# Editing an antibody against a Bacillaceae envelope stress protein

The target was an Asp23/Gls24 family envelope stress response protein from Bacillaceae, possibly a single domain of it, and the binder was an antibody Fv. All structures and binding effects described here came from computational prediction, and none was measured in a laboratory.

Target sequence: MALKMRRSVVGMVRKSLENGSLYIKNDVLAMIASICAEETEGVTIVSGLKDGVSSILHRNFHKNGITVIEEEEGIALEVKIAVEYGLEIKKTCERLQQAILHEIKSMTDISVSSLTIKVEGLTNSKVLVTN

Starting design: VH: DVQLQESGPSLVKPSQTLSLTCSVTGDSVADDGWSWIRKFPGNRLEYMGFVNEEGQIYYNPSLKSRISITRDTSKNQYYLDLNSVTTEDTATYYCANILSDYWGQGTLVTVSA VL: DIVLTQSPATLSVTPGNSVSLSCRASQSVDRYFHWYQQKSHESPRLLIKYISRRASGIPSRFSGSGSGTDFTLSINSVETEDFGMYFCQQTDAGPLTFGGGTKLEIK

Backbone model:
């Protein structure tokens, strides 16, 4: 029989500790993904608005192009990005995906059931060379 | 176990307000969000709206000028008011929690002169 | 509005056989897609949430799949208790919408 979680604690992922419990806000999980994106060459997070009804219905954390979706055992992530013009999009997204999965596992031991990366645009990396 | 039970009139006259109550047992109304869903003759389902645990509201745009969803945590109940009904509002009305894990039995409301 | 179109409207099957029910969305739906069962004289029951996650207590013969605009509910080895109505739902964008339903009936 699955344990029913009160909806008033939704927005946090629970982990058992030897002498109690650990609750991690979805906010923190999104921050880890954001930092990974900032540290990944050629990646810029694309901020977007999510439908307000979906947000209050599911209590998703959506901030700065990152969506954290709670599941019974862990989370799912969606990250919207722009890739620097000229880079290989697939390789760049694979690097980002691996960085996020590694850091969430390393820092929190939370299971990530899926990580979707949406490439929403390109960034222009012009270098102005005079002379 | 969470149980929900709809109550209210089974017959309402056109232009009146349809008022239904959902009584919740096994959970506090304050600890979840709550919705109303109706099923028309012919098996068409319509999501009418919800109120979440923070009091935020969603109403289906087709109903928003006519619908009100409220709750009373001291009675552990929440309510549907649907104003200015017509025969097109004849349906089975269900209460459910916001993520639809739990449903009431449903109550048939007929709008007829 | 996101319109969900279920097909077929009626599906006749002999118990023991497998079936697939289709739901097509008028716009892409991102993850927030669900399936419900409603048997005669009962309330709807959540079967599958988030495309492919079985709800608590749902037998493993039920599975969901799909992405974008095309979604499928599969029932492996239909049992007599499975006959009834099946509805898809999206909760990705307001207004929240259901499909028109597929009736699963005995052949």
């Amino acid at each position: 029989m699955a344990l029913k979680m009160r909806r008033s604690v939704v927005g946090m992922v629970r982990k058992s500790l030897e002498n109690g419990s650990l609750y991690i806000k979805n906010d923190v999980l999104a921050m880890i993904a954001s930092i990974c994106a900032e540290e990944t060459e050629g990646v810029t997070i694309v901020s977007g608005l999510k439908d307000g009804v979906s947000s209050i219905l599911h209590r998703n954390f959506h901030k700065n192009g990152i969506t954290v979706i709670e599941e019974e055992e862990g989370i799912a992530l969606e990250v919207k990005i722009a890739v620097e013009y000229g880079l290989e999009i697939k390789k760049t997204c694979e690097r980002l995906q691996q960085a996020i999965l590694h850091e969430i596992k390393s820092m929190t031991d939370i299971s990530v059931s899926s990580l979707t990366i949406k490439v929403e645009g390109l960034t222009n990396s012009k270098v102005l060379v005079t002379n | 176990d969470v149980q929900l039970q709809e109550s209210g009139p089974s017959l309402v006259k056109p232009s009146q307000t349809l008022s239904l109550t959902c009584s919740v047992t096994g959970d506090s109304v304050a600890d979840d969000g709550w919705s109303w869903i109706r099923k028309f003759p012919g098996n068409r389902l319509e999501y009418m709206g919800f109120v979440n645990e923070e009091g935020q509201i969603y109403y289906n745009p087709s109903l928003k000028s006519r619908i009100s969803i409220t709750r009373d945590t001291s009675k552990n109940q929440y309510y549907l008011d649907l104003n200015s009904v017509t025969t097109e509002d004849t349906a089975t009305y269900y209460c459910a929690n916001i993520l639809s894990d739990y449903w009431g039995q449903g109550t048939l409301v007929t709008v007829s002169a | 509005d996101i319109v969900l179109t279920q097909s077929p409207a009626t599906l006749s099957v002999t118990p023991g056989n497998s079936v697939s029910l289709s739901c097509r969305a008028s716009q892409s739906v991102d993850r927030y897609f669900h399936w419900y069962q409603q048997k005669s004289h009962e309330s709807p029951r959540l079967l599958i949430k988030y495309i492919s996650r079985r709800a608590s207590g749902i037998p493993s013969r039920f599975s969901g799949s799909g992405s974008g605009t095309d979604f499928t509910l599969s029932i492996n080895s239909v049992e007599t208790e499975d006959f009834g109505m099946y509805f898809c739902q999206q909760t990705d964008a307001g207004p929240l919408t259901f499909g028109g339903g597929t009736k699963l009936e005995i052949k």

Antibody residues are labelled VH or VL, and unlabelled residues belong to the target. Numbering runs sequentially along each chain rather than following an antibody scheme.

In the starting model, VH Phe50, VH Tyr58, VH Ile98 and VL Leu96 gathered around a hydrophobic patch formed by Val53, Ile56 and Leu57 on a target helix. Charged contacts surrounded this patch. Acidic VH residues paired with Lys4, Arg6, Arg7 and Arg59, while VL formed salt bridges to Lys50, Lys118, Glu71 and Glu72.

## Design 1: VL R53H

VL R53H, in CDR-L2, was predicted to strengthen binding. The arginine had rested against Glu71 and formed a salt bridge with it. The histidine hydrogen-bonded to that glutamate and also lay against Ile69, so a compact polar ring may suit this partly hydrophobic strand.

The antibody shifted as well. VH Asp32 left Arg7 for Val10, VH Glu53 gained a hydrogen bond to Asn60, and VH Glu54 met Arg59, so the benefit may not have been purely local. The edit was carried forward.

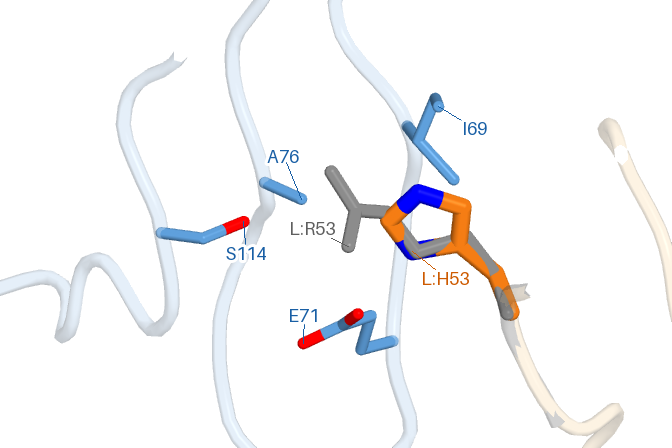
VL R53H near Ile69 and Glu71, with the old binder laid onto the new pose, the old side chain in gray, the new one in orange and target residues in blue. Here and below, any dashes link polar atoms that lie close in one sampled model; the discussion ignores those that don't recur across predictions.

## Design 2: VH I57K, L99Q and D101E

With VH I57K, L99Q and D101E added, predicted binding was stronger. In CDR-H3, VH Glu101 formed a salt bridge with Arg7, where the shorter aspartate had made no stable contact. VH Gln99 sat against Phe61 as the leucine had, and VH Lys57 in CDR-H2 only grazed Ile56, like the isoleucine before it.

The new bridge was the most visible difference, but no edit was tested separately. All three were kept in the best design so far.

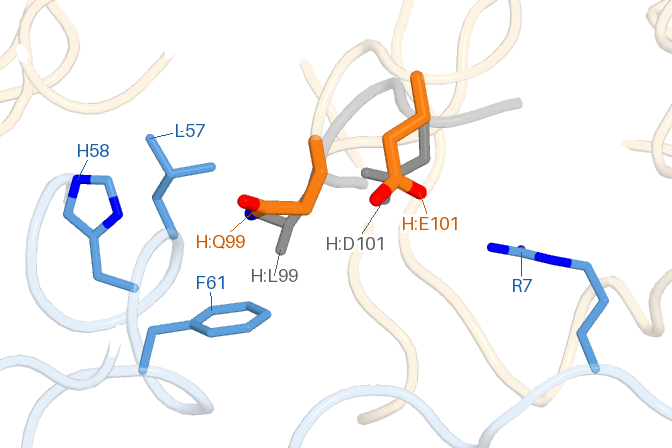
VH L99Q and D101E with the target's Arg7, Leu57, His58 and Phe61.

## Design 3: VH E53D and Q99R, VL H53R

Combining VH E53D and Q99R with VL H53R was expected to hurt binding badly. VH Asp53 kept the salt bridge to Arg59 but lacked the hydrogen bond to Asn60, while VH Arg99 touched Val10 in addition to Phe61. VL Arg53 stayed on Ile69 but bonded to the backbone of Glu70 instead of to Glu71.

Elsewhere, the Arg7 bridge disappeared, as did the hydrogen bonds from VL Tyr32 to His62 and Thr67. This design alone could not show which edit was responsible, and it was set aside.

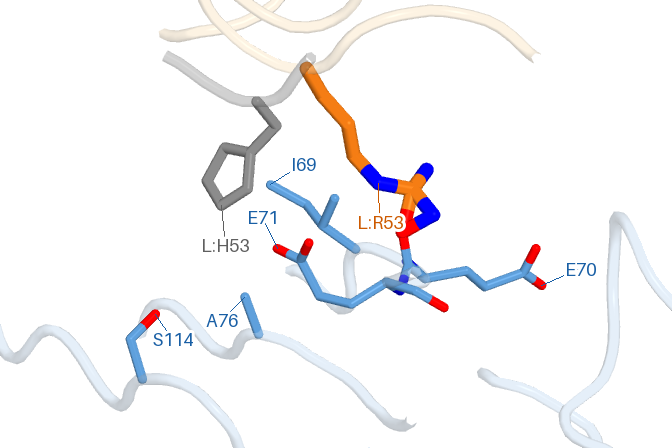
VL H53R beside the target's Ile69, Glu70 and Glu71.

## Design 4: VL R31K

VL R31K, in CDR-L1, was predicted to weaken binding. Lysine preserved the arginine's contact with Thr67 and its salt bridge to Glu78, but brought its positive charge close to Lys80. Contacts from VL Ser28 and VL Ala93 to Lys50 were lost, along with the bond from VL Tyr32 to Thr67. Repulsion and disturbed neighbours may explain why matching the charge was not enough, and the arginine stayed.

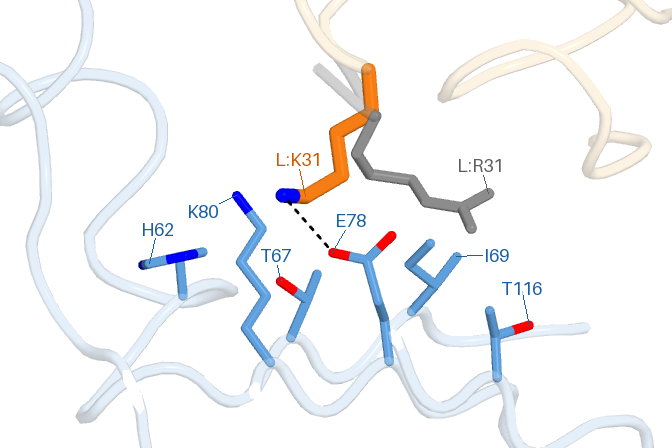
VL R31K among the target's Thr67, Glu78 and Lys80.

## Design 5: VH Y58L, VL Y50F and T91M

Predicted binding was far weaker with VH Y58L plus VL Y50F and T91M. VH Tyr58 had covered Val53, VL Tyr50 had touched Ile69, and VL Thr91 had sat against Leu57 with a backbone hydrogen bond to His58.

The edited antibody could not be placed reliably, leaving its contacts unknown. Methionine may have crowded the helix, but the lost tyrosines could also have mattered. None of the edits was kept.

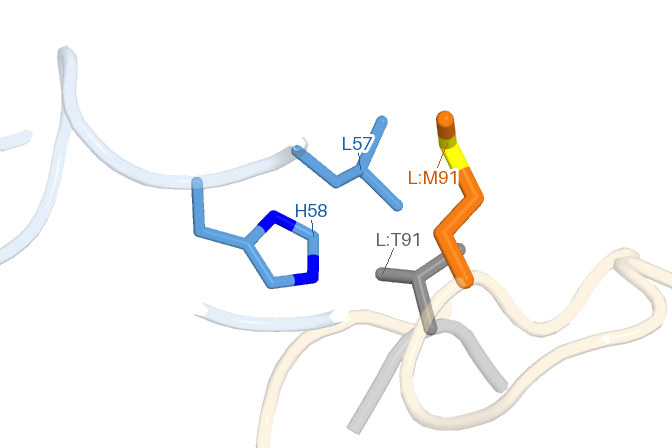
VL T91M with the target's Leu57 and His58.

## Design 6: VL A93Y

The CDR-L3 edit VL A93Y was expected to hurt binding severely. Alanine had nestled against Lys50, whereas tyrosine lay against Asp51. A large ring may fit poorly beside this target loop, although that exchange of contacts hardly explains so large a loss. Alanine was retained.

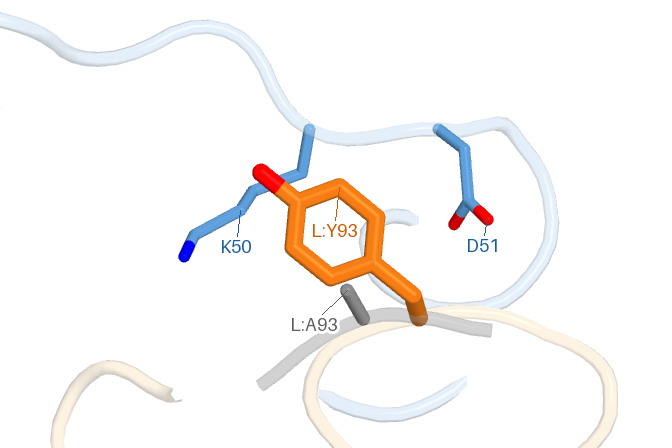
VL A93Y next to the target's Lys50 and Asp51.

## Design 7: VL R31I, K49H and L96Y

Together, VL R31I, K49H and L96Y were predicted to weaken binding greatly. VL Ile31 still touched Thr67 but had no charge to pair with Glu78. In the framework, VL His49 met Phe61, giving up the lysine's hydrogen bond to the Glu70 backbone. VL Tyr96 stayed on Leu57 and bonded to Ser54, but lost the leucine's contact with Val53.

The antibody also moved, and VH lost contacts with Arg7, Arg59 and Asn60 while gaining others. The new arrangement apparently did not repay these losses, and the edits were dropped.

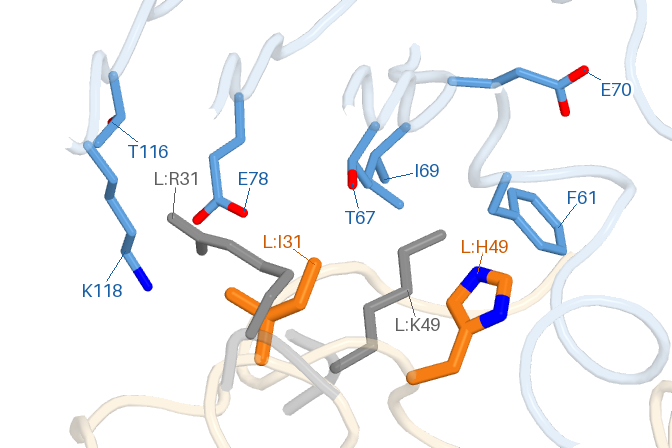
VL R31I and K49H with the target's Phe61, Thr67, Glu70 and Glu78.

## Design 8: VH D31Y

VH D31Y, in CDR-H1, left predicted binding essentially unchanged. The aspartate's salt bridge to Arg6 gave way to a hydrogen bond between the tyrosine's backbone and that of Val10. The two interactions may have been of similar value, or this position may contribute little. The best design so far kept its aspartate.

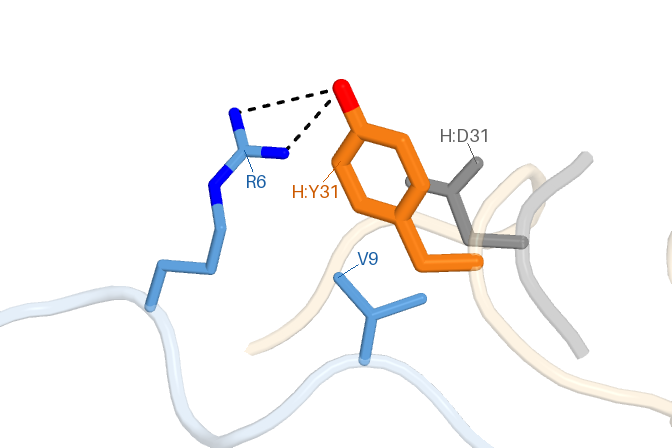
VH D31Y near the target's Arg6 and Val9.

## Design 9: VH D31L and E53M, VL D30A

VH D31L and E53M, made alongside VL D30A, gave much weaker predicted binding. Each replaced an acid that had faced positive charge: VH Asp31 had paired with Arg6, VH Glu53 with Arg59, and VL Asp30 with Lys80 and Lys118.

No dependable arrangement of the complex emerged, and the edits were discarded. Lost charge pairing is a plausible cause. Because VH position 31 had already tolerated losing its acid, the other two sites seem likelier suspects, though neither was isolated.

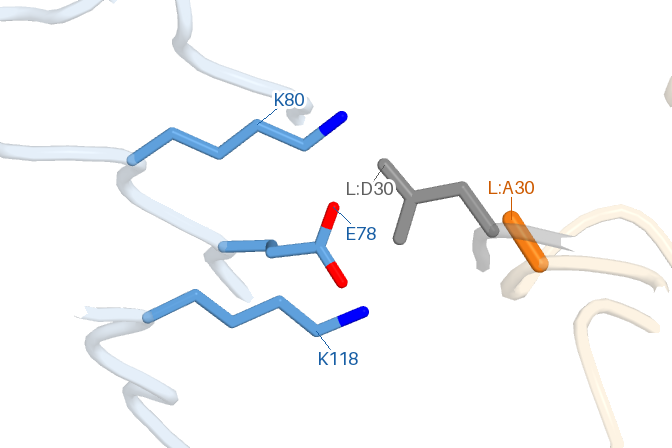
VL D30A with the target's Glu78, Lys80 and Lys118.

## Design 10: VL H53R

On its own, VL H53R was predicted to weaken binding sharply. It removed the histidine that had lain against Ile69 and bonded to Glu71, and the antibody's position became uncertain. Arginine had made contacts here in the starting design and Design 3, so it could fit, but every comparison favored the design with histidine, which remained in place.

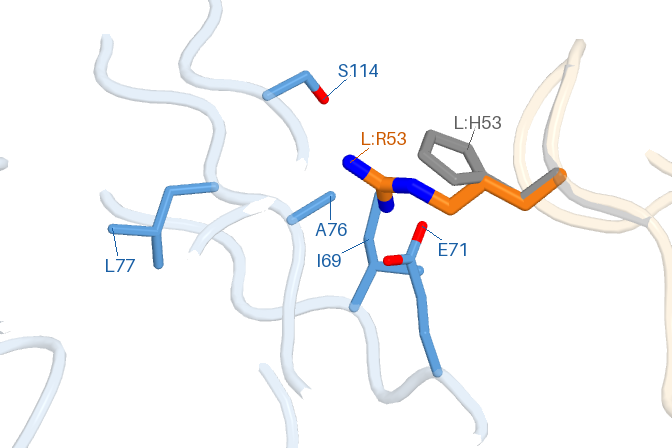
VL H53R near the target's Ile69 and Glu71, with the variant laid onto the earlier design's pose.

## Design 11: VL Y32T, S56K and T91S

The set of VL Y32T, S56K and T91S was expected to hurt binding a great deal. VL Tyr32 had contacted Leu49 and His58 while hydrogen-bonding to His62 and Thr67, and threonine reached only His58. VL Lys56 touched Glu72 without the serine's hydrogen bond. VL Ser91 gained a further bond to His58 but lost the threonine's contact with Leu57.

Shrinking the side chains at VL positions 32 and 91 plausibly loosened the fit around the helix, though the effects could not be separated. The set was not carried forward.

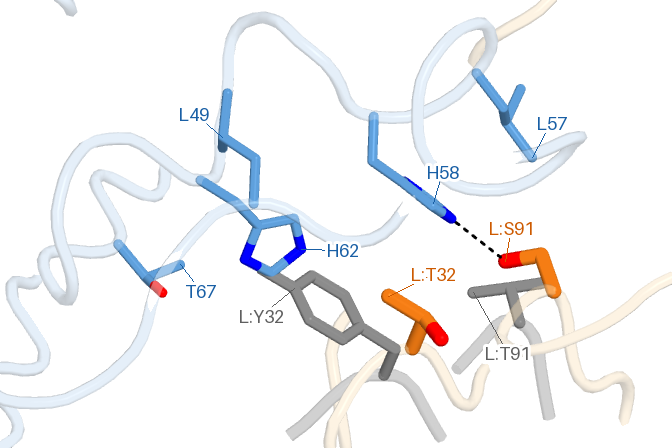
VL Y32T and T91S with the target's Leu49, Leu57, His58, His62 and Thr67.

## Design 12: VL R31M, S52D and D92G

After VL R31M, S52D and D92G, predicted binding was far weaker. VL Met31 still lay against Thr67 and Glu78 but could not form the salt bridge. VL Gly92 kept the backbone bond to Ser54 while losing the aspartate's packing and charge pairing with Lys50. VL position 52 had no lasting target contact before or after.

Removing charged partners on both CDR-L1 and CDR-L3 may account for the result. The best design so far stayed as it was.

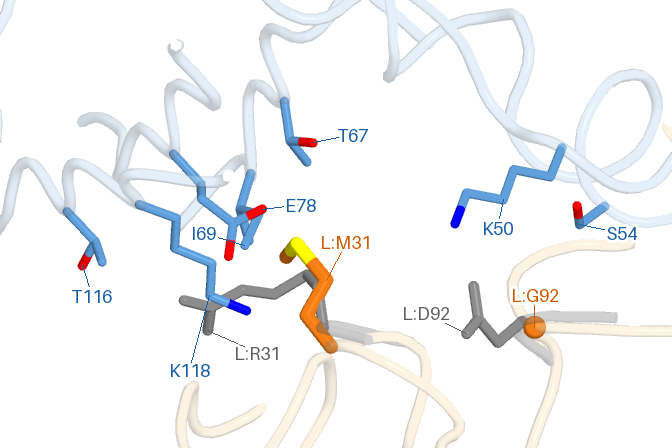
VL R31M and D92G with the target's Lys50, Ser54, Thr67 and Glu78.

## Design 13: VH E53D

On its own, VH E53D was predicted to strengthen binding. The shorter CDR-H2 acid kept both the salt bridge to Arg59 and the hydrogen bond to Asn60, and neighbouring VH Asn52 gained a bond to the Ile56 backbone. Aspartate may have let the loop settle closer to the helix.

The bridge from VH Glu101 to Arg7 vanished, suggesting that it was dispensable. The result also implied that Design 3 had suffered from its other edits or from the combination. VH E53D was carried forward.

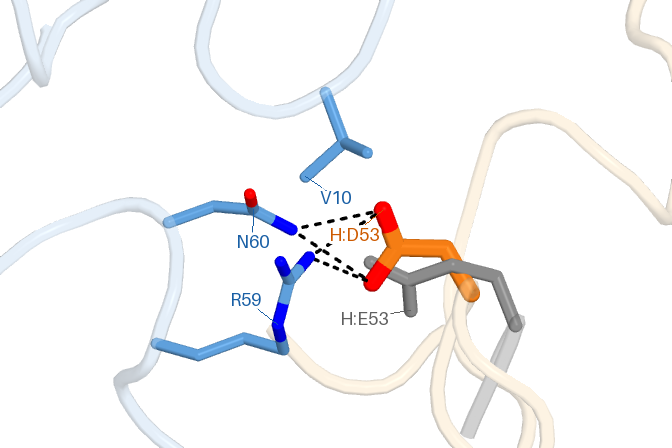
VH E53D beside the target's Val10, Arg59 and Asn60.

## Design 14: VL L96D

VL L96D, in CDR-L3, made predicted binding much weaker. Leucine had covered Val53 and Leu57, and with aspartate the model found no trustworthy placement for the antibody. Burying a charge against these hydrophobic residues would probably strip away its water without supplying a partner. Leucine was kept.

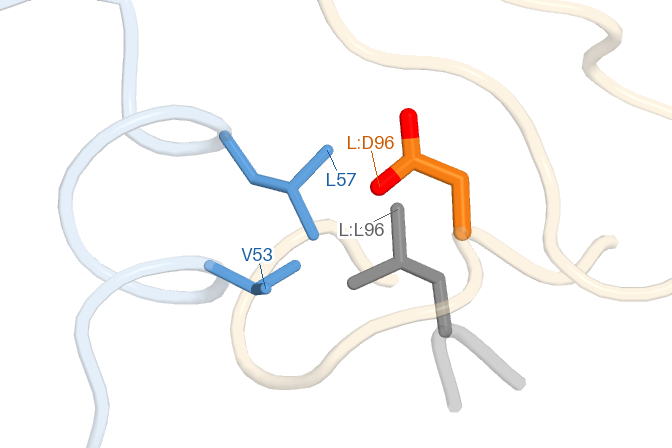
VL L96D with the target's Val53 and Leu57.

## The final design: VH E53D, I57K, L99Q and D101E with VL R53H

Design 13 was the best overall. Its predicted binding was far stronger than that of the starting design, and its interface was modelled with moderate confidence.

Final design: VH: DVQLQESGPSLVKPSQTLSLTCSVTGDSVADDGWSWIRKFPGNRLEYMGFVNDEGQKYYNPSLKSRISITRDTSKNQYYLDLNSVTTEDTATYYCANIQSEYWGQGTLVTVSA VL: DIVLTQSPATLSVTPGNSVSLSCRASQSVDRYFHWYQQKSHESPRLLIKYISHRASGIPSRFSGSGSGTDFTLSINSVETEDFGMYFCQQTDAGPLTFGGGTKLEIK

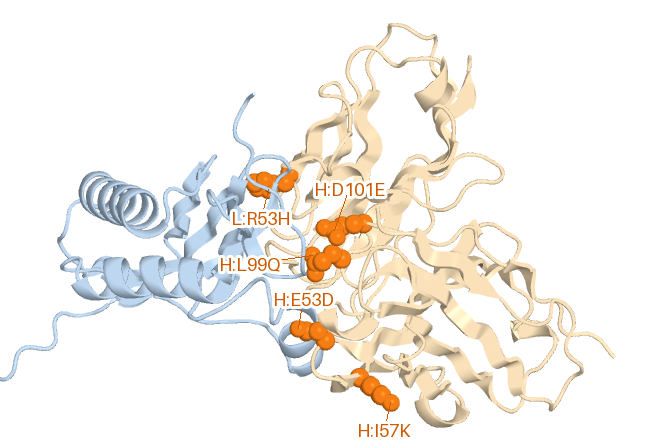
The final complex, with the target in pale blue, the binder in pale orange and side chains that differ from the start as orange spheres.

## What this target wants from a binder

The predictions favored hydrophobic cover for Val53, Ile56 and Leu57, supplied by VH Phe50, VH Tyr58, VH Ile98 and VL Leu96. Nearby, VL Thr91 and VL Tyr32 combined packing with hydrogen bonds around His58, although both were changed only in groups of edits.

Around that core, the predictions favored complementary polar side chains of a particular shape. Single edits supported aspartate over glutamate at VH 53, facing Arg59 and Asn60; histidine over arginine at VL 53, facing Ile69 and Glu71; and arginine over lysine at VL 31, facing Glu78. Grouped edits suggested, less firmly, keeping acids at VL 30 for Lys80 and Lys118 and at VL 92 for Lys50. Salt bridges to Arg6 and Arg7 appeared less important.

The changes to avoid, on these predictions, were an acid at VL 96 against the hydrophobic helix, a bulky ring at VL 93 beside Lys50, and the removal of several charged partners at once.